Recognition of an ASCH domain protein by a nanobody

The target was an ASCH domain-containing protein from the Parcubacteria group. Its site combined helices and loops, offering exposed backbone, nonpolar side chains and several charged residues to a 120-residue nanobody.

Target sequence: MPNKAYTLRFSKVNRDSWNAIRLGAKKIETRAATVRYREIRAGDTLAFVCGRTRFKKRARRVRIFPTVASLLRTYRVTDINPYLSSAKELRAKYDSFSKYREKIRRHGLIAIELKE

Starting nanobody: EVQLVESGGGLVQAGGSLRLSCAASGFTFSKGNMYWYRQAPGKEREWVAAIYTDGRTNYADSVKGRFTISRDNSKNTVYLQMNSLKPEDTAVYYCNVVIIESPRRSSTYWGQGTQVTVSS

Predicted complex (target, then binder):
């Protein structure tokens, strides 16, 4: 019955995405769907942490996708990251993280729709 | 040098309308996603609306059906048409762009803002 709480950490290079969530412009968070993240369910509380600052949102809907291509059949790039304009930019963003392309191939992607 | 200059704010009675403009320069406007934010006294800045390079729009729930964002690429200008205004819409409205320089680097630019005051 009680909803669970999860911490989602952002490095300094991803502060723009963290701020976009905080200010409401980014309504969908994605992660490689490792075992820990696959436990997240609708209604859970998410703490978004960047450095020493944090805020909370709730999960509205959670979906798992086997590939970036399958993710983009459901969500547009701007739904995932409002500052990117193309699938090429989104893939480049994912590829900029160490081994993230391989993580996505192995685990797929979790997409978390956020609510206030 | 990126510049965003908002105009069109003012005092209006509840139920009224205003149209905000944001003149943009210093980047390739047609390739930029554009945003409106607002900040009421004592509150955090909050996102209001987005318009994307393909013309698609998105809105905060609090303004859906009342506000319309649009762009004119020939004038390098983004607009916010605000209808059915309520006192809770009182805020400084900011135009915003985020320019992606590389997958790990972006730059955020804000205008100086334009005051919108909605009286009851």
């Amino acid at each position: 019955m009680p909803n669970k709480a999860y911490t989602l950490r952002f490095s300094k290079v991803n502060r723009d995405s963290w701020n976009a969530i905080r200010l409401g412009a980014k309504k969908i968070e994605t992660r490689a769907a490792t075992v820990r993240y696959r436990e997240i369910r609708a209604g859970d509380t998410l703490a978004f942490v960047c450095g020493r600052t944090r805020f909370k949102k709730r999960a509205r809907r959670v979906r798992i996708f086997p590939t970036v291509a399958s993710l983009l059949r459901t969500y547009r790039v701007t739904d995932i990251n409002p500052y990117l304009s193309s699938a090429k930019e989104l893939r480049a963003k994912y590829d900029s993280f160490s081994k993230y392309r391989e993580k996505i191939r192995r685990h797929g992607l979790i997409a978390i729709e956020l609510k206030e | 040098e990126v510049q965003l200059v908002e105009s069109g704010g003012g005092l209006v009675q509840a139920g009224g309308s205003l149209r905000l403009s944001c003149a943009a320069s210093g980047f390739t406007f047609s390739k930029g996603n554009m945003y409106w934010y607002r900040q009421a006294p004592g509150k955090e800045r909050e996102w209001v609306a987005a318009i994307y390079t393909d013309g698609r729009t998105n809105y905060a729930d609090s303004v859906k059906g009342r506000f319309t964002i649009s762009r004119d690429n020939s004038k390098n200008t983004v607009y916010l048409q605000m209808n059915s205004l309520k006192p809770e819409d009182t805020a400084v409205y900011y135009c915003n762009v985020v320019i992606i320089e590389s997958p790990r680097r972006s730059s955020t630019y804000w205008g100086q803002g334009t005051q919108v005051t909605v009286s009851s």

Every structure here was modelled, and every verdict on binding was a prediction drawn from the modelled interface, with nothing measured. Residues were numbered sequentially along each chain, without an antibody numbering scheme.

At the start, the nanobody's first binding loop, CDR1, met the target loop from P82 to L84. CDR2 lay against target R76 and T78, CDR3 reached the target helix bearing A92, K93 and S96, and the framework covered target R22 to K27. Each variant added one mutation to the best design so far, called the parent.

The first mutation, P103V, replaced a CDR3 proline that rested on target A92 and made a backbone hydrogen bond to K93. Introduced into the parent, it impaired predicted binding. Valine kept both contacts and also touched target S96, so the contacts did not explain the loss. Proline's restraint on the backbone may have helped to shape the loop.

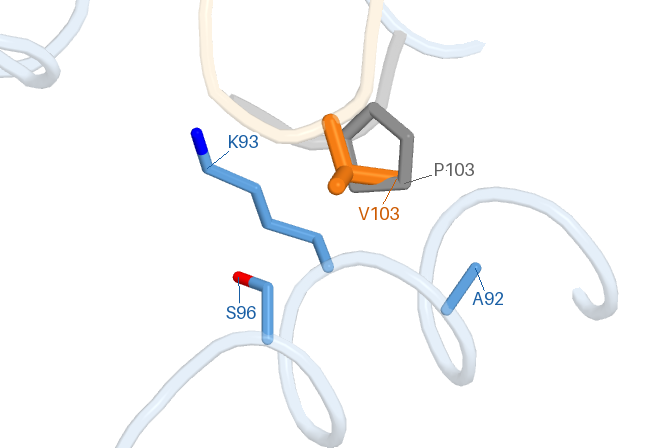
P103V beside target A92, K93 and S96, with the old side chain gray, the new one orange and target residues blue. Throughout, dashed lines are the polar contacts of just the one model drawn; the text counts only contacts that most of the models share.

In CDR1, N33L exchanged an asparagine that hydrogen-bonded to the backbone of target P82 and L84 for a leucine. This appeared to hurt predicted binding severely, and the variant could not be placed reliably on the target. Leucine, although similar in size, had no amide with which to make those bonds.

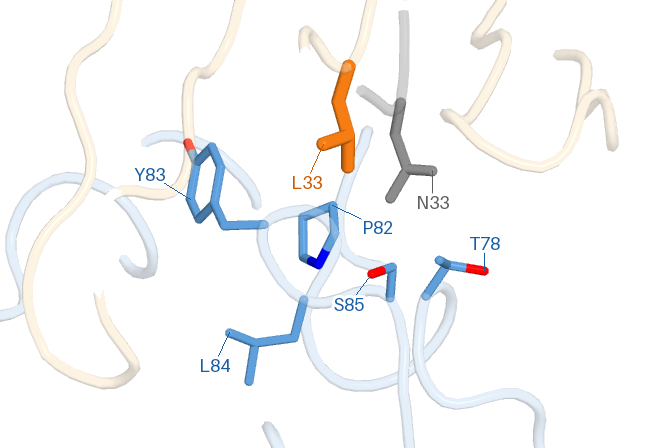
N33L with target T78 and P82 to S85.

Y35W enlarged a CDR1 ring that lay against target P82 and Y83 and hydrogen-bonded to the P82 backbone. Compared with the parent, the variant showed a loss of predicted affinity. Tryptophan retained the packing without the hydrogen bond, and its double ring may have fitted the space poorly.

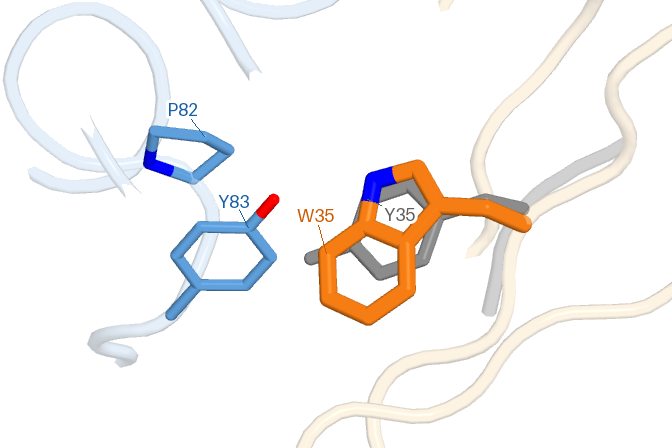
Y35W with target P82 and Y83.

P103G removed the proline ring that touched target A92, next to the backbone bond to K93. The prediction flagged a large loss of affinity, and no dependable bound arrangement emerged. Together with the valine result, this suggested that CDR3 benefited from stiffness here, which glycine was least able to supply.

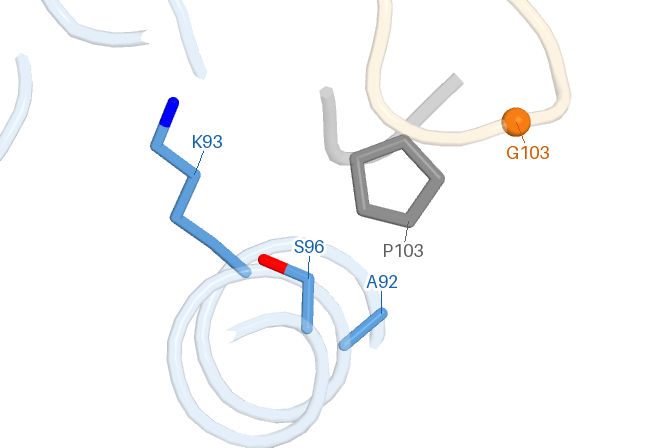
P103G, laid onto the parent's pose, with target A92, K93 and S96.

In CDR2, Y52L replaced a tyrosine that leaned on target T78. Carrying leucine, the binder was greatly impaired in predicted binding relative to the parent. Its position on the target was uncertain, but a branched aliphatic group was perhaps a poor substitute for a broad, flat ring.

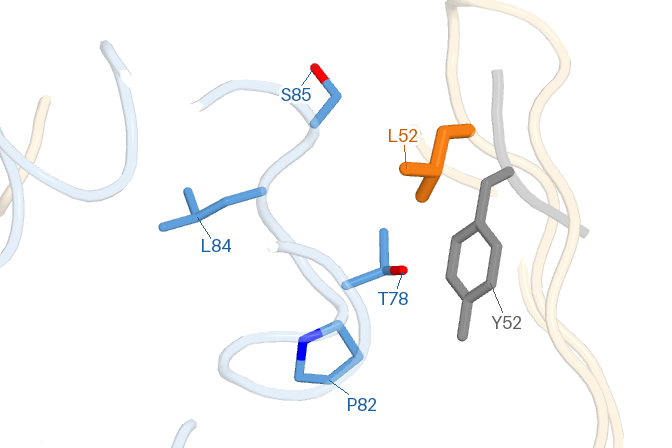
Y52L with target T78, P82, L84 and S85.

E101K reversed the charge of a CDR3 residue that had no persistent contact with the target. The mutation made the modelled binder hold more tightly, and this variant became the parent. Lysine found no steady partner either, although binder W110 now touched target L23. The benefit was probably indirect, through loop conformation or the removal of a negative charge.

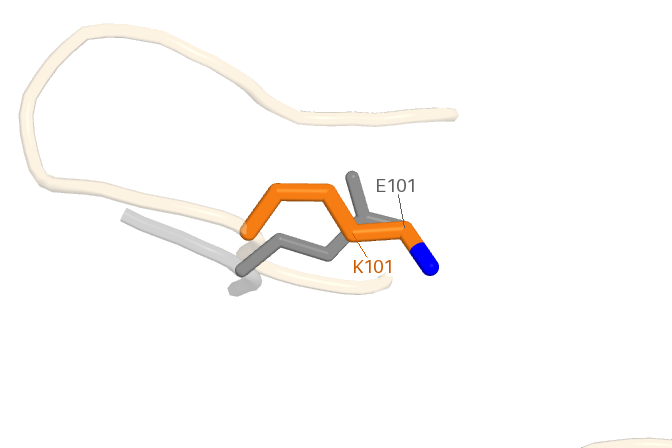
E101K, with no target residue close enough to draw.

G32Y put an aromatic ring on a CDR1 glycine that likewise lacked a regular target contact. Placed in the parent, it boosted predicted binding and was carried forward with E101K. The tyrosine made no lasting contact that could account for the gain. Replacing a flexible glycine may have steadied the neighbouring binder residue N33.

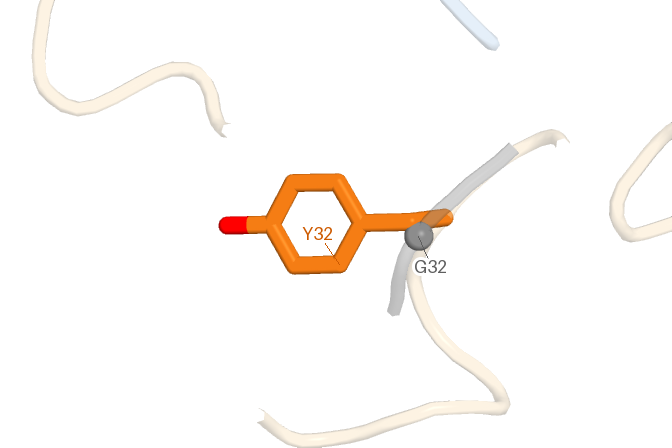
G32Y, with no target residue near enough to show.

Y52T shortened the CDR2 side chain lying against target T78. By the prediction, it hurt binding badly. Threonine still touched T78, so contact alone was evidently insufficient. As with leucine, the likely deficit was the reach or surface of the aromatic ring.

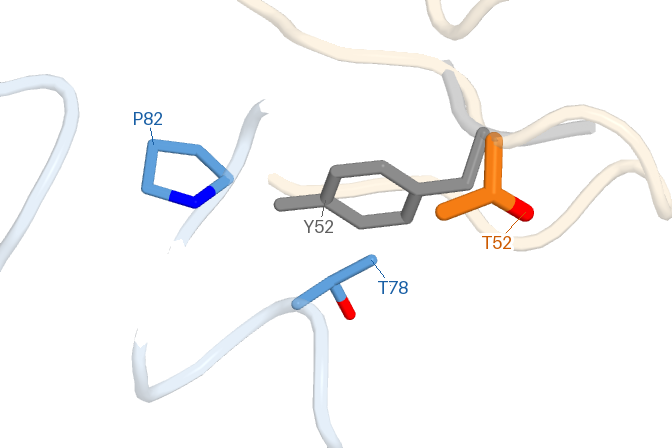
Y52T with target T78 and P82.

R104Q neutralized a CDR3 arginine that, in this parent, lay across target S96 and F97. In comparison with the parent, the variant showed essentially no change in computed affinity and was not retained. Glutamine touched S96 and hydrogen-bonded to its backbone, suggesting that the positive charge was dispensable.

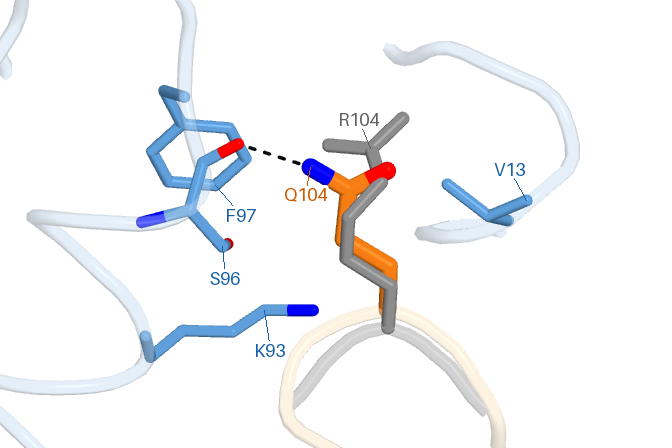
R104Q with target V13, K93, S96 and F97.

I100M lengthened a CDR3 side chain that only grazed target Y83 and L84. It registered as about neutral for predicted affinity, and isoleucine stayed. Methionine sat more fully against both residues, but the cost of ordering its flexible chain may have cancelled the benefit.

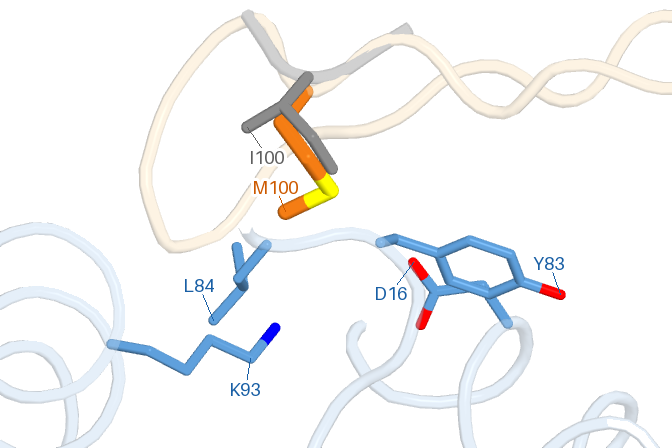
I100M with target D16, Y83, L84 and K93.

Y35F removed the hydroxyl that bonded to the backbone of target P82, leaving the ring that met P82 and Y83. With phenylalanine, the binder was improved in predicted binding and became the new parent. The ring kept both packing contacts. The hydroxyl may not have repaid the cost of shedding water, and the earlier loss with tryptophan now looked more like a matter of bulk than of a missing bond.

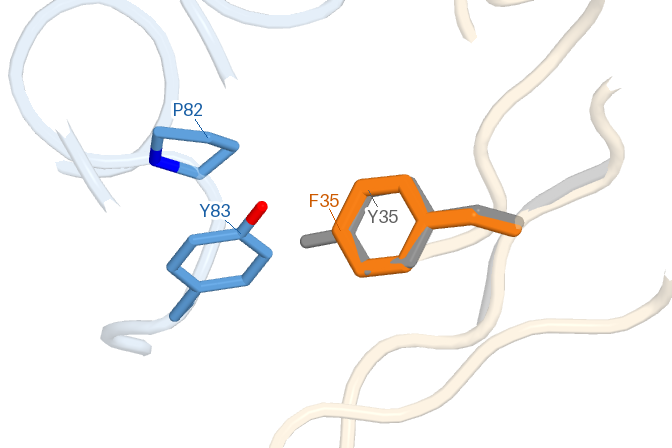
Y35F with target P82 and Y83.

K101S replaced the acquired CDR3 lysine, which had no stable target partner. The modelled binder held neither more nor less tightly, so lysine remained. Serine also made no steady contact, while binder I100 gained one with target Y83. The earlier gain at this position therefore probably owed more to losing glutamate than to adding a positive charge.

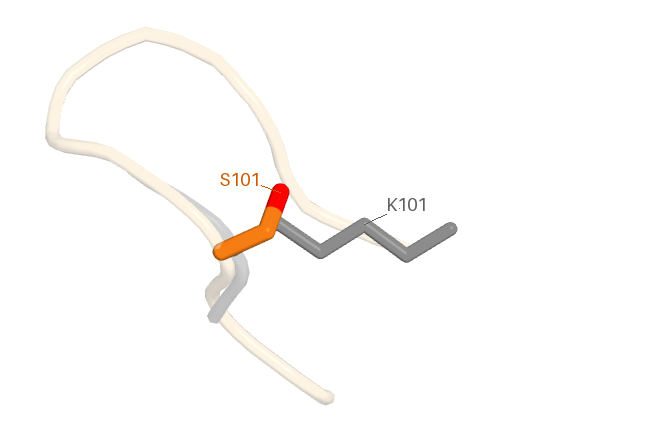
K101S, with no target residue within drawing range.

S106F put a large nonpolar ring in place of a CDR3 serine that hydrogen-bonded to target D16. Swapped into the parent, it did not appreciably alter predicted binding and was set aside. Phenylalanine spread over target D16, Y83, L84 and K93, apparently trading a polar bond for packing of similar worth.

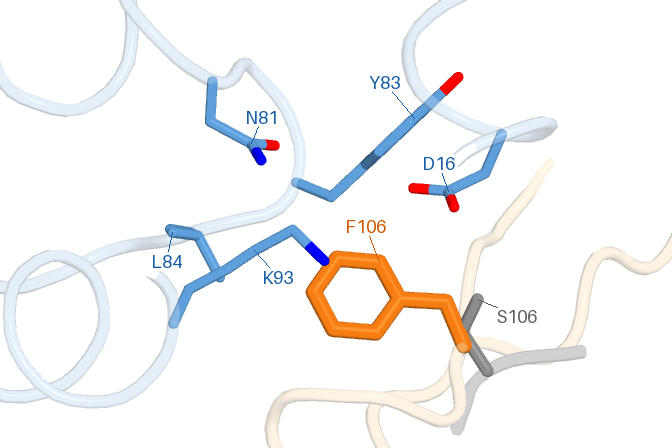
S106F with target D16, N81, Y83, L84 and K93.

R104S cut back the arginine, which by then bonded to the backbone of target S96 as well as touching S96 and F97. The mutation seemed neutral for predicted binding, and the parent stood. Serine merely brushed target V13, K93 and S96, implying that the long side chain had contributed little overall.

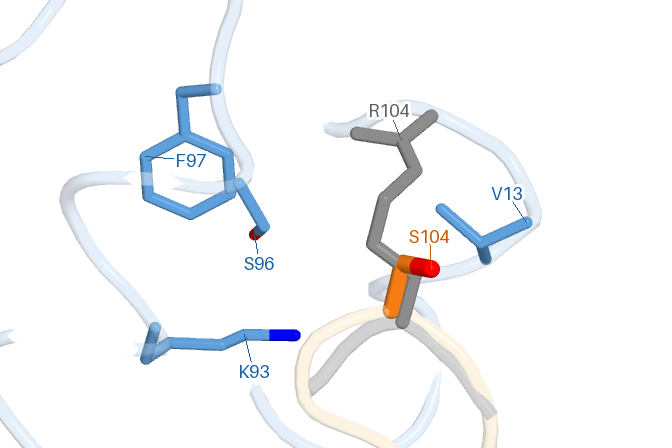
R104S with target V13, K93, S96 and F97.

N33K substituted a long, charged side chain for the amide bonded to the backbone of target P82 and L84. Against the parent, the variant showed a large loss of predicted affinity. Lysine lay along target P82 to S85 and bonded to the Y83 backbone, but both original bonds disappeared, as did one that the parent made between binder T53 and target S85. Broader contact seemingly could not replace the geometry of the amide.

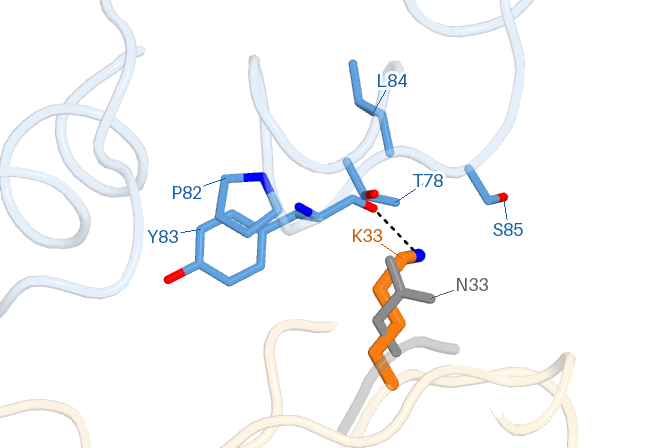
N33K with target T78 and P82 to S85.

S106Y replaced the serine bonded to target D16 with a ring that also bore a hydroxyl. The prediction pointed to little effect on affinity, and serine was kept. Tyrosine rested on target D16, Y83 and K93 and hydrogen-bonded to N81. As with phenylalanine, the new interactions appeared only to balance the one surrendered.

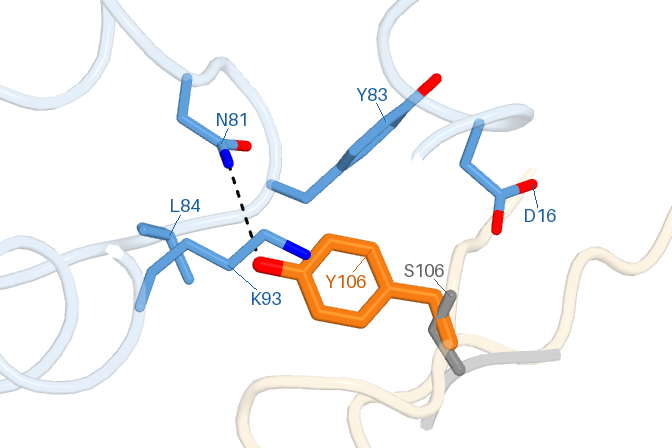
S106Y with target D16, N81, Y83, L84 and K93.

R104K preserved the charge of the arginine that contacted target S96 and F97. Carrying lysine, the binder was practically unchanged in predicted binding and did not displace the parent. Lysine kept the packing and backbone bond at S96 but lost F97, while binder I100 picked up target Y83. This agreed with the glutamine and serine variants in suggesting a permissive position.

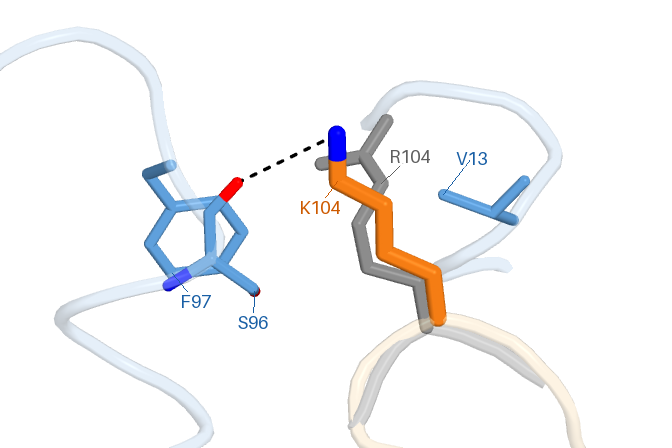
R104K with target V13, S96 and F97.

N33I placed a branched hydrocarbon where asparagine bonded to the backbone of target P82 and L84. It left the modelled binder with a much weaker hold. Isoleucine touched only target Y83. Elsewhere, binder Y52 gained a bond to the target P82 backbone and binder I100 met Y83, but binder T53 lost its bond to target S85 and binder R56 its packing on target R76. As with leucine and lysine, loss of the amide was the likeliest cause.

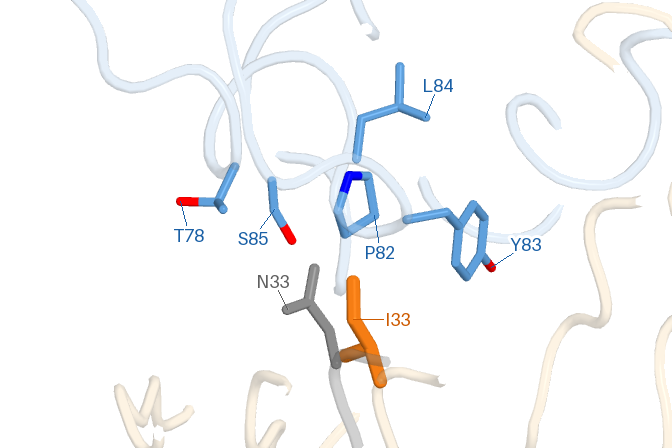
N33I with target T78 and P82 to S85.

F35L exchanged the CDR1 ring lying against target P82 and Y83 for a smaller aliphatic group. In the parent background, it left predicted binding about the same and was not adopted. Leucine touched only Y83, which gained hydrogen bonds from binder Y37 and N96, along with packing from the latter. Binder T53 lost its bond to target S85, and binder R104 its contact with target F97. These shifts may have offset one another, so aromaticity did not seem essential here.

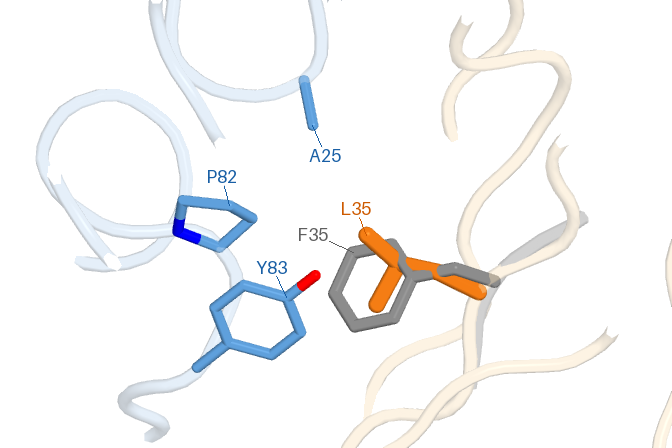
F35L with target A25, P82 and Y83.

The best design overall was G32Y/Y35F/E101K. It had a confidently modelled interface and was predicted to bind far better than the starting nanobody.

Final sequence: EVQLVESGGGLVQAGGSLRLSCAASGFTFSKYNMFWYRQAPGKEREWVAAIYTDGRTNYADSVKGRFTISRDNSKNTVYLQMNSLKPEDTAVYYCNVVIIKSPRRSSTYWGQGTQVTVSS

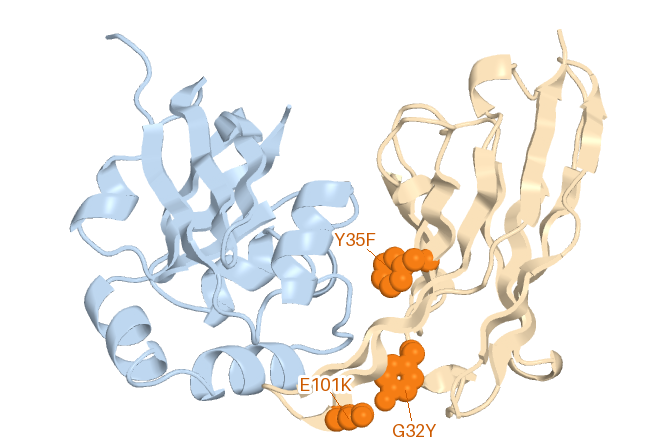
The final complex, with the target pale blue, the binder pale orange and the G32Y/Y35F/E101K side chains as orange spheres.

The predictions favored a binder closely matched to the target loop from P82 to S85. This meant asparagine at binder position 33 to bond with the exposed backbone, and a moderately sized nonpolar residue, phenylalanine or leucine, at 35 against target Y83. They also favored binder Y52 against target T78 and binder P103 against target A92. Away from direct contact, tyrosine was preferred to glycine at binder position 32, and lysine or serine to glutamate at 101.

The final model also retained binder Y37 on target L23, binder W47 along target L23 to A25, a salt bridge from binder E44 to target R22, and a hydrogen bond from binder R56 to target T78, although no mutation tested their importance. Binder positions 100, 104 and 106 tolerated the substitutions tried, and extra packing there brought no predicted gain. The changes to avoid, by these predictions, were replacing the amide at 33, placing tryptophan at 35, removing the aromatic ring at 52 and giving up the proline at 103.